# Side-chain changes in an antibody against RsfS

A tryptophan on a β-strand is the landmark of this site on the target, ribosomal silencing factor RsfS from Actinomycetota. Around it, strands, helices and loops present a mix of hydrophobic and charged side chains. The binder is an antibody Fv.

Target sequence: MKSQWIELALQAINDKLGEETSVVDVGDVIGITDHFVITCGRNTRQVRAIVEEIEDAIKKGTGPSPRRIEGLTDFKWVLMDYGDFVVHVFDLKEHEHYQLDKLWSDAPTEKIV

Starting design: VH: QVQLQESGPGLVKPSETLSLTCTVSGFSIGLGFWHWVRQAPGKGLEWLGVIYNNRLPVYNTPFTSRLTISVDTSKNQFSLKLSSVTAADTAVYYCAREDSGGLDHWGQGTLVTVSS VL: EIVLTQSPDFQSVTPKEKVTITCRASQSVDDYLHWYQQKPDQSPKLLIKHATTLQSGIPSRFSGSGSGTDFTLTINSLEAEDAATYYCQQSYDRQFTFGQGTKLEIK

A model of the two together, with the target as the first chain:
């Protein structure tokens, strides 16, 4: 059900100390992707570090490049579109503001400790 | 490169429904926040509302009874319906994409005139 | 509703001078304040996001400052093509609001 690349993304997030990490099953809700991976960095520098580590880890695992990455100007909210899943990396302030996980509170969610 | 294009009738009769469509290319509509903004001739910008993949639209308060924003993911489009229009609804209507609070991509705008 | 009040409403300025436009919010919007440029018969263009972040492709003569309730857009050396109407907009509340606009003219 989950893309095999999500596990590499989660490991990369953990390696860079991402916070408030979750995986949301959105396939039945929005129909354009199967999962969101949501995580936070404490500041924009850590957001950048998490994004770079995710891309590097998936590339080293012989996985795909993202179809699109958005938010690279200021690193407050970065979107990495891998097709079957989308990674959202926020700084903590932006995460609180948007509460993206609440938008899909009716979707199956796995919180990662 | 994200591009947005408004389409729809430029003339609407009073009391009828104004209906516009924004076609998005270069970005999946299910992954963004999509806004409608209007500007009456010679006036400032007026925010109308936002939607994210058919979930939890937020409308500017005075429009909540007349405004509907919806998404068609199969066509990569979102649309505006404004019911019971009057001459006060004559404006240029813009669609726009939000990125972290800022509207970073806009359509070119379409003038809608409400007149008998 | 968060009201944004810009000053001045209109300013006639000489090229190469420094121009300052202000935006005052009726309550704190933190740094969720954004600036746009709109030329006649054109769509608005985002200049600055989150009070200070210059957007890609925007000339470095534009800068933004402030937080909370008081914000400033500065054009350090005005060019003729900067004649336009400028708007601030807040996204602190999901009820987005725009300032009333500041029109800059040359000479």
């Amino acid at each position: 059900m989950k893309s095999q690349w999500i596990e590499l993304a989660l490991q990369a997030i953990n390696d860079k100390l991402g916070e408030e990490t979750s995986v949301v099953d959105v396939g039945d809700v929005i129909g354009i992707t199967d999962h969101f991976v949501i995580t936070c960095g404490r500041n924009t520098r850590q957001v950048r570090a998490i994004v770079e580590e995710i891309e590097d880890a998936i590339k080293k695992g012989t996985g795909p490049s993202p179809r699109r990455i958005e938010g690279l100007t200021d690193f407050k909210w970065v979107l990495m579109d891998y097709g079957d899943f989308v990674v959202h990396v926020f700084d903590l302030k932006e995460h609180e503001h948007y509460q993206l996980d609440k938008l899909w509170s009716d979707a199956p969610t796995e919180k990662i400790v | 490169q994200v591009q947005l294009q408004e389409s729809g009738p430029g003339l609407v009769k009073p009391s009828e429904t104004l209906s516009l469509t924004c076609t998005v290319s270069g970005f999946s509509i299910g992954l963004g926040f999509w806004h409608w903004v209007r500007q009456a001739p010679g006036k400032g910008l007026e925010w109308l509302g936002v939607i994210y993949n058919n979930r939890l639209p937020v409308y500017n308060t005075p429009f909540t009874s007349r405004l509907t924003i919806s998404v068609d993911t199969s066509k990569n489009q979102f649309s505006l319906k404004l019911s019971s229009v009057t001459a006060a609804d004559t404006a240029v209507y813009y669609c726009a994409r939000e990125d972290s609070g800022g509207l970073d991509h806009w359509g070119q705008g379409t003038l809608v005139t409400v007149s008998s | 509703e968060i009201v944004l009040t810009q000053s001045p409403d209109f300013q006639s300025v000489t090229p190469k001078e420094k121009v300052t436009i202000t935006c005052r919010a009726s309550q704190s919007v933190d740094d969720y304040l954004h600036w746009y440029q709109q030329k006649p018969d054109q769509s608005p263009k985002l200049l600055i996001k989150h009070a200070t972040t210059l957007q890609s492709g925007i000339p470095s003569r534009f800068s933004g400052s402030g937080s909370g309730t008081d914000f400033t857009l500065t054009i350090n050396s005005l060019e003729a093509e900067d004649a336009a109407t400028y708007y601030c907009q807040q996204s602190y509340d999901r009820q987005f609001t725009f300032g009333q606009g500041t029109k800059l003219e040359i000479k």

All structures and outcomes here come from computation, with nothing measured in an experiment. Residues are numbered sequentially along each chain, without an antibody numbering scheme. Each variant is made from the working design, meaning the best so far, and is compared with it.

1. What would you expect from heavy-chain Gly30Trp? Expect roughly unchanged binding. This CDR-H1 glycine only grazes target Ile30 and Ile32, whereas tryptophan rests against Ile30. Heavy-chain Asn53 gains contact with target Trp104, but heavy-chain Leu31 leaves target Phe36, and heavy-chain Arg55 and Leu56 lose their hold on target Leu103. The gains and losses may cancel, and the change is not kept.

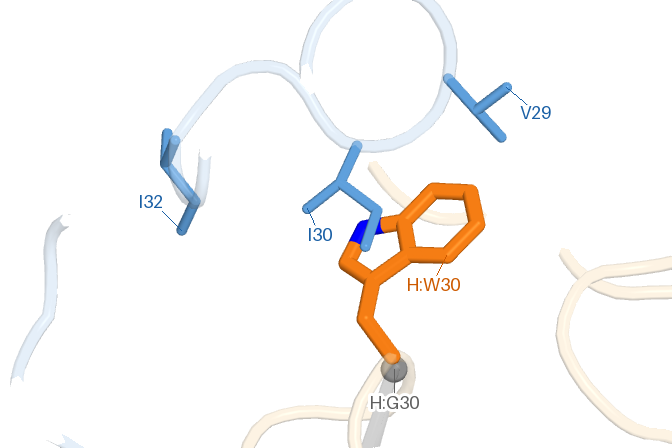
Heavy-chain Gly30Trp, with the old side chain in gray, the new one in orange, and target Val29, Ile30 and Ile32 in blue. Here and below, any dashes link polar atoms that lie close in one sampled model; the text counts only contacts that most of the models share.

2. Does heavy-chain Asp99Phe strengthen, weaken or preserve binding? It strengthens it greatly, by the computed estimate. The aspartate in CDR-H3 has no lasting contact with the target. Phenylalanine lies against target Glu70, Trp77 and Leu79, and light-chain His50 gains a hydrogen bond to target Asp74. The ring probably helps by covering a hydrophobic patch on the strands, and removing a negative charge near Glu70 may also contribute. This variant becomes the working design.

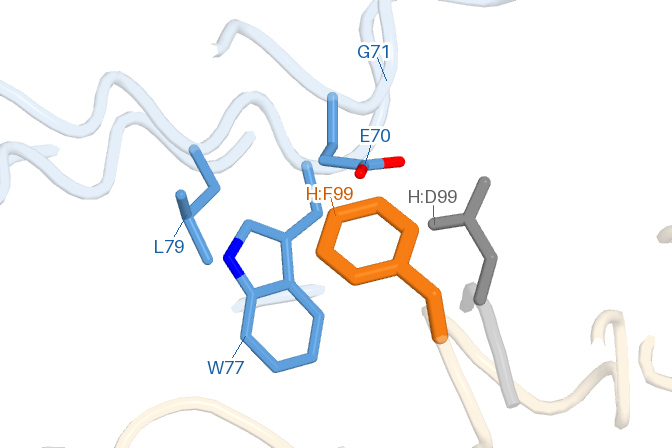
Heavy-chain Asp99Phe with target Glu70, Gly71, Trp77 and Leu79.

3. Would heavy-chain Arg55Asn tighten the grip on the target? No, it weakens the predicted grip. From CDR-H2, arginine forms a salt bridge with target Asp106, leans on Trp104 and hydrogen-bonds to the backbone of Leu103. Asparagine keeps none of these, and the bond from light-chain His50 to target Asp74 also goes. A short, neutral side chain seems to lack both the reach and the charge that suit this spot. Arginine stays.

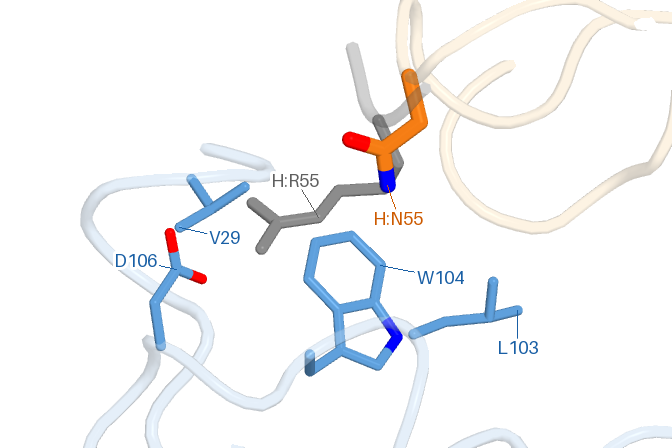
Heavy-chain Arg55Asn with target Val29, Leu103, Trp104 and Asp106.

4. What happens to affinity when light-chain Asp30Glu is introduced? Predicted affinity holds steady. Either acid at this CDR-L1 position forms a salt bridge with target Lys93. The flexible lysine can presumably accommodate the extra length of glutamate, so the pairing survives without improving. The working design keeps aspartate.

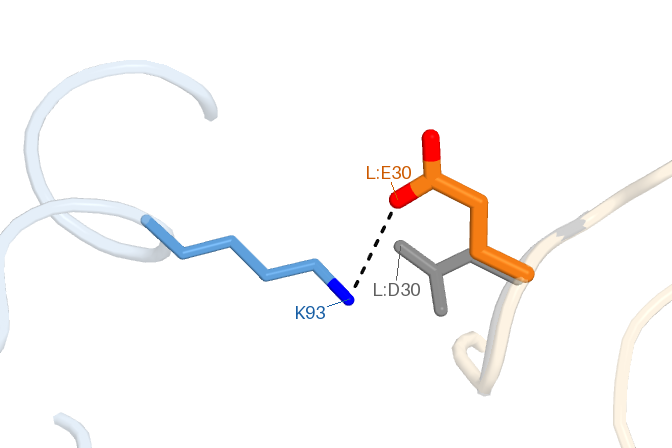
Light-chain Asp30Glu with target Lys93.

5. Does heavy-chain Ser100Leu do anything to binding? Yes, it is predicted to weaken it greatly. This CDR-H3 serine hydrogen-bonds to target Glu94. Leucine gives that up to contact target Lys76, Trp77 and Tyr98, and its backbone bonds to Tyr98. Elsewhere, heavy-chain Phe99 trades target Leu79 for Gly71, heavy-chain Glu98 loses its bond to target Tyr98, and heavy-chain Arg55 leaves target Trp104. Light-chain Tyr32 does reach target Tyr98, but the added packing apparently cannot repay the lost bonds and disturbed contacts. Serine stays.

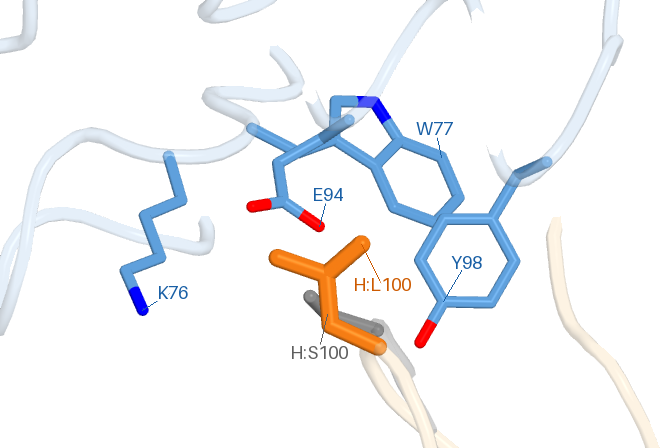
Heavy-chain Ser100Leu with target Lys76, Trp77, Glu94 and Tyr98.

6. Would heavy-chain Gly101Ser be a step backward? No, it is a predicted step forward. Serine retains the backbone hydrogen bond that this CDR-H3 glycine makes to target Tyr98 and adds a bond to target Glu94. Heavy-chain Leu31, Glu98 and Ser100 settle against target Leu79, Tyr98 and Trp77 respectively, although light-chain His50 loses its bond to target Asp74. A small hydroxyl group seems able to serve the target's acid without crowding the loop. The change joins the working design.

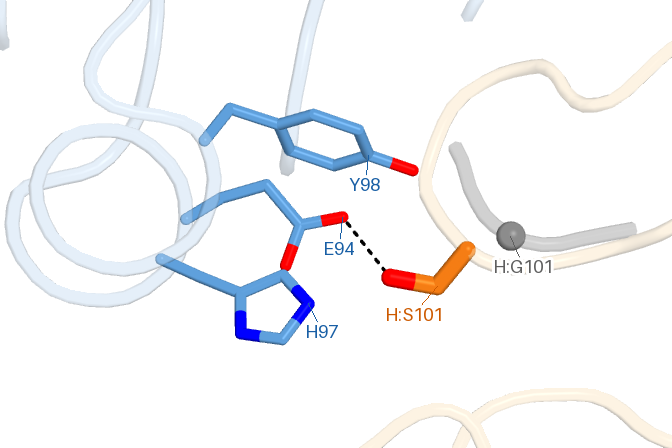
Heavy-chain Gly101Ser with target Glu94, His97 and Tyr98.

7. What would you expect if heavy-chain Gly30Ser were applied? Expect about the same binding. In the working design, this CDR-H1 glycine brushes target Ile30 and Phe36, and serine makes firmer contact with Ile30. As with tryptophan, touching that isoleucine brings no clear benefit, which suggests a tolerant position that contributes little. Glycine stays.

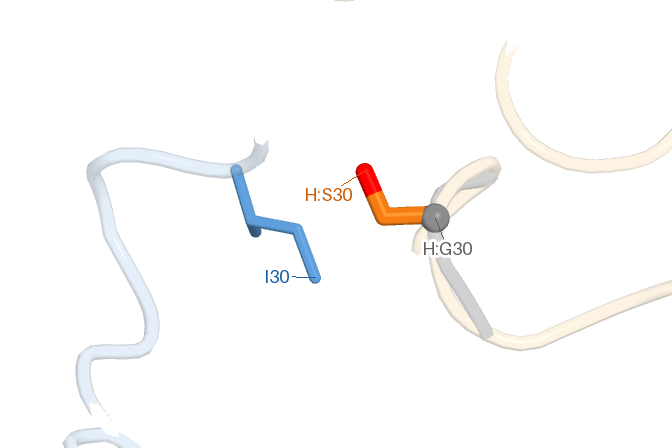
Heavy-chain Gly30Ser with target Ile30.

8. What is your best estimate for heavy-chain Gly32Leu: stronger, weaker or preserved binding? Stronger, by this prediction. The CDR-H1 glycine makes no stable contact, while leucine reaches target Trp77 and Leu79, the patch that heavy-chain Phe99 also covers. Heavy-chain Asn53, Thr73 and Phe99 gain contacts with target Val29, Ile30 and Gly71 respectively, while heavy-chain Phe27, Leu31 and Phe33 lose theirs with target Glu70, Leu79 and Trp77. Leucine probably fills the hydrophobic space better than its neighbors can, and it is carried forward.

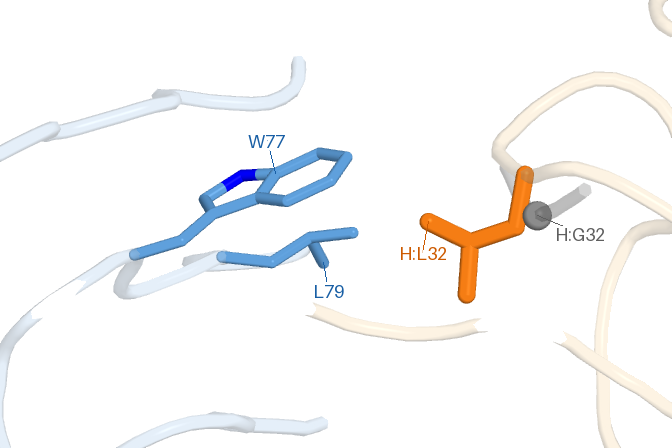
Heavy-chain Gly32Leu with target Trp77 and Leu79.

9. Would heavy-chain Phe33Tyr strengthen the binder's hold? No, the modelled hold weakens. This CDR-H1 phenylalanine now sits against target Tyr98 and Leu103, and tyrosine keeps only the Tyr98 contact. Heavy-chain Asn53 and Thr73 also part from target Val29 and Ile30. The added hydroxyl may be too polar or too bulky for this nonpolar spot, shifting the ring away from the leucine. Phenylalanine stays.

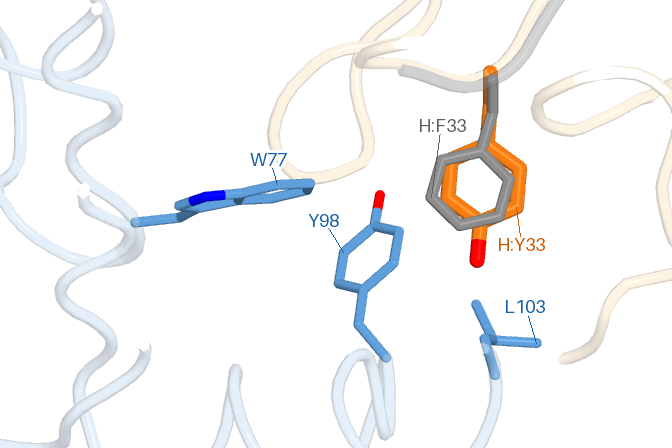
Heavy-chain Phe33Tyr with target Trp77, Tyr98 and Leu103.

10. What happens to affinity with heavy-chain Ser28Thr? Computed affinity stays about level. Serine in CDR-H1 skims target Ile30 and Ile32, and threonine is just as loosely engaged with target Ile30 and Thr33. Heavy-chain Thr73, in the framework, loses contact with target Ile30 at no evident cost. The position looks too peripheral for an extra methyl group to matter, and the change is not kept.

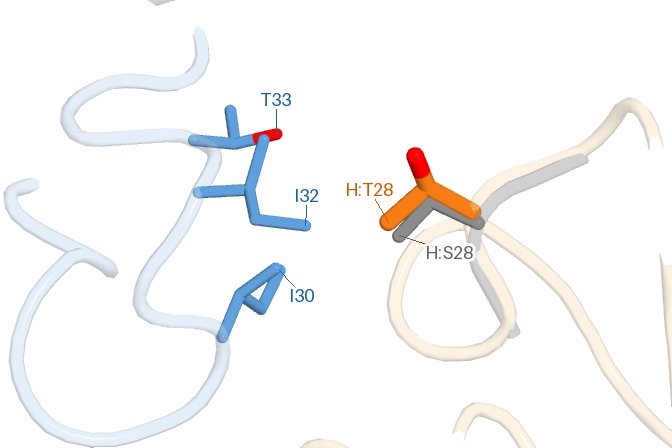
Heavy-chain Ser28Thr with target Ile30, Ile32 and Thr33.

11. Does light-chain Asp30Glu do anything in the present working design? Not really, it is again predicted to be neutral. The salt bridge from CDR-L1 to target Lys93 forms with either side chain. The intervening heavy-chain changes appear to create no preference for the longer acid, and aspartate stays.

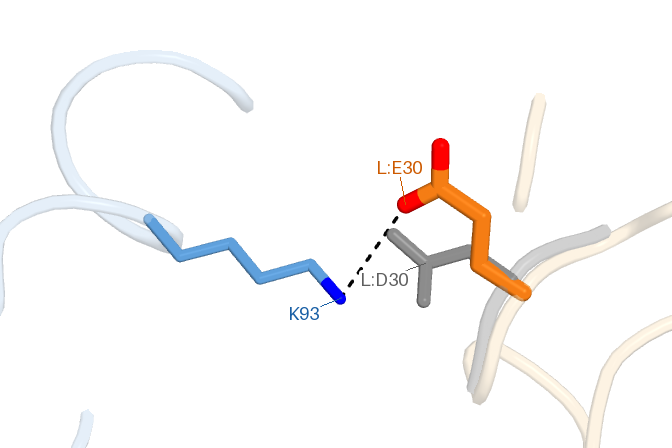
Light-chain Asp30Glu with target Lys93.

12. Would light-chain Arg94Lys set the binder back? No, the prediction is more like standing still. This CDR-L3 arginine makes only glancing contact with target Tyr98, and lysine has no persistent contact at all. With the charge conserved and the side chain hardly engaged, there is probably little to lose. The working design is unchanged.

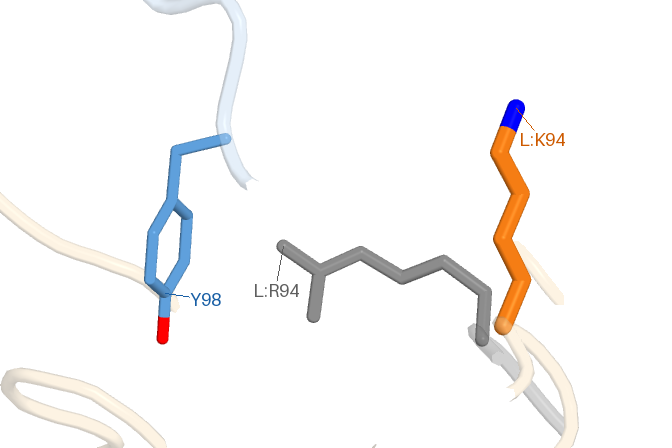
Light-chain Arg94Lys with target Tyr98.

13. What would you expect from heavy-chain Arg97Ala? Expect much weaker binding. At the base of CDR-H3, arginine forms a salt bridge with target Glu70, whereas alanine has no hold on the target. Heavy-chain Leu32 also comes off target Trp77 and Leu79, and heavy-chain Asn53 off target Val29. Heavy-chain Phe27 picks up target Glu70 and Leu79, and heavy-chain Phe33 picks up target Trp77, without making up the loss. The arginine likely both balances the target's charge and supports the nearby packing, and it stays.

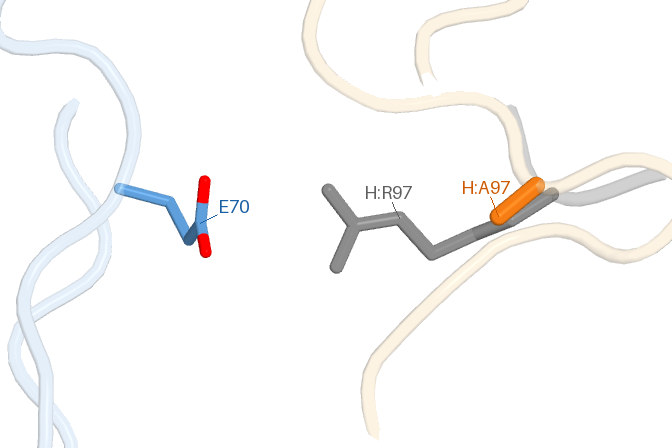
Heavy-chain Arg97Ala with target Glu70.

14. Does heavy-chain Glu98Trp strengthen, weaken or preserve binding? It weakens it greatly, by the computed estimate. This CDR-H3 glutamate both rests against target Tyr98 and hydrogen-bonds to it. Tryptophan retains a bond but loses the packing, and heavy-chain Ser100 loses its bond to target Glu94. In return, heavy-chain Phe33 touches target Trp77 and light-chain Lys49 bonds to target Thr73. The large ring may distort the loop, though the contacts do not fully explain so large a drop. Glutamate stays.

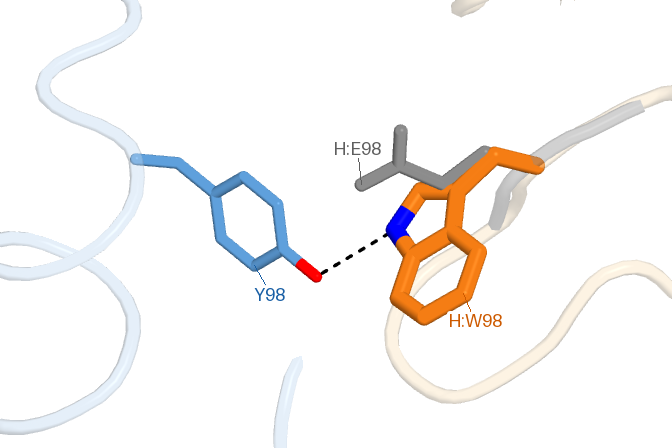
Heavy-chain Glu98Trp with target Tyr98.

15. Would light-chain Tyr32Leu strengthen the grip? No, predicted binding stays roughly where it is. The CDR-L1 tyrosine lies against target Lys93 and His97 and hydrogen-bonds to Glu94, while leucine keeps only the His97 contact. The bond from heavy-chain Ser101 to target Glu94 and the salt bridge from light-chain Asp30 to target Lys93 also disappear. The contacts do not explain why these losses cost so little. The working design keeps tyrosine.

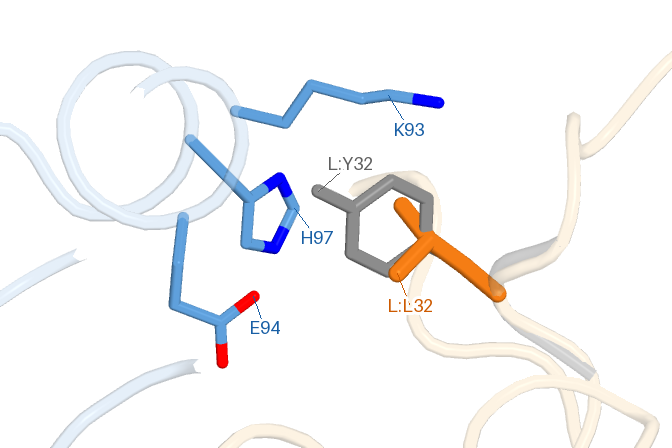
Light-chain Tyr32Leu with target Lys93, Glu94 and His97.

The best design of the series carries heavy-chain Gly32Leu + Asp99Phe + Gly101Ser, with the light chain unchanged. It is predicted to bind far better than the starting design, and its interface is modelled with confidence.

Final design: VH: QVQLQESGPGLVKPSETLSLTCTVSGFSIGLLFWHWVRQAPGKGLEWLGVIYNNRLPVYNTPFTSRLTISVDTSKNQFSLKLSSVTAADTAVYYCAREFSSGLDHWGQGTLVTVSS VL: EIVLTQSPDFQSVTPKEKVTITCRASQSVDDYLHWYQQKPDQSPKLLIKHATTLQSGIPSRFSGSGSGTDFTLTINSLEAEDAATYYCQQSYDRQFTFGQGTKLEIK

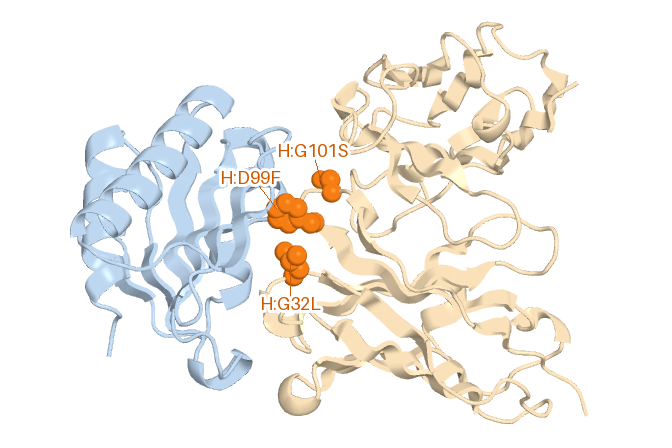
The whole final complex, with the target in pale blue, the binder in pale orange and the side chains that differ from the start as orange spheres.

Against this target, the predictions favor hydrophobic cover for the strand residues Trp77 and Leu79, supplied by phenylalanine at heavy-chain position 99 and leucine at heavy-chain position 32. They also favor long, positive partners for the target's acids, with heavy-chain Arg97 facing Glu70 and heavy-chain Arg55 facing Asp106. Near target Glu94 and Tyr98 the preference is polar, met by glutamate at heavy-chain position 98 and small serines at 100 and 101. Against target Tyr98 and Leu103, heavy-chain position 33 does better with phenylalanine than with tyrosine.

The predictions argue against shortening either arginine, and against bulky hydrophobic side chains at heavy-chain positions 98 and 100, even when new contacts form. Heavy-chain positions 28 and 30 and light-chain positions 30, 32 and 94 tolerate the changes tried but gain nothing from them. Overall, the favored binder puts its hydrophobic bulk on the target's strand patch and keeps a polar CDR-H3 surface toward target Glu94 and Tyr98.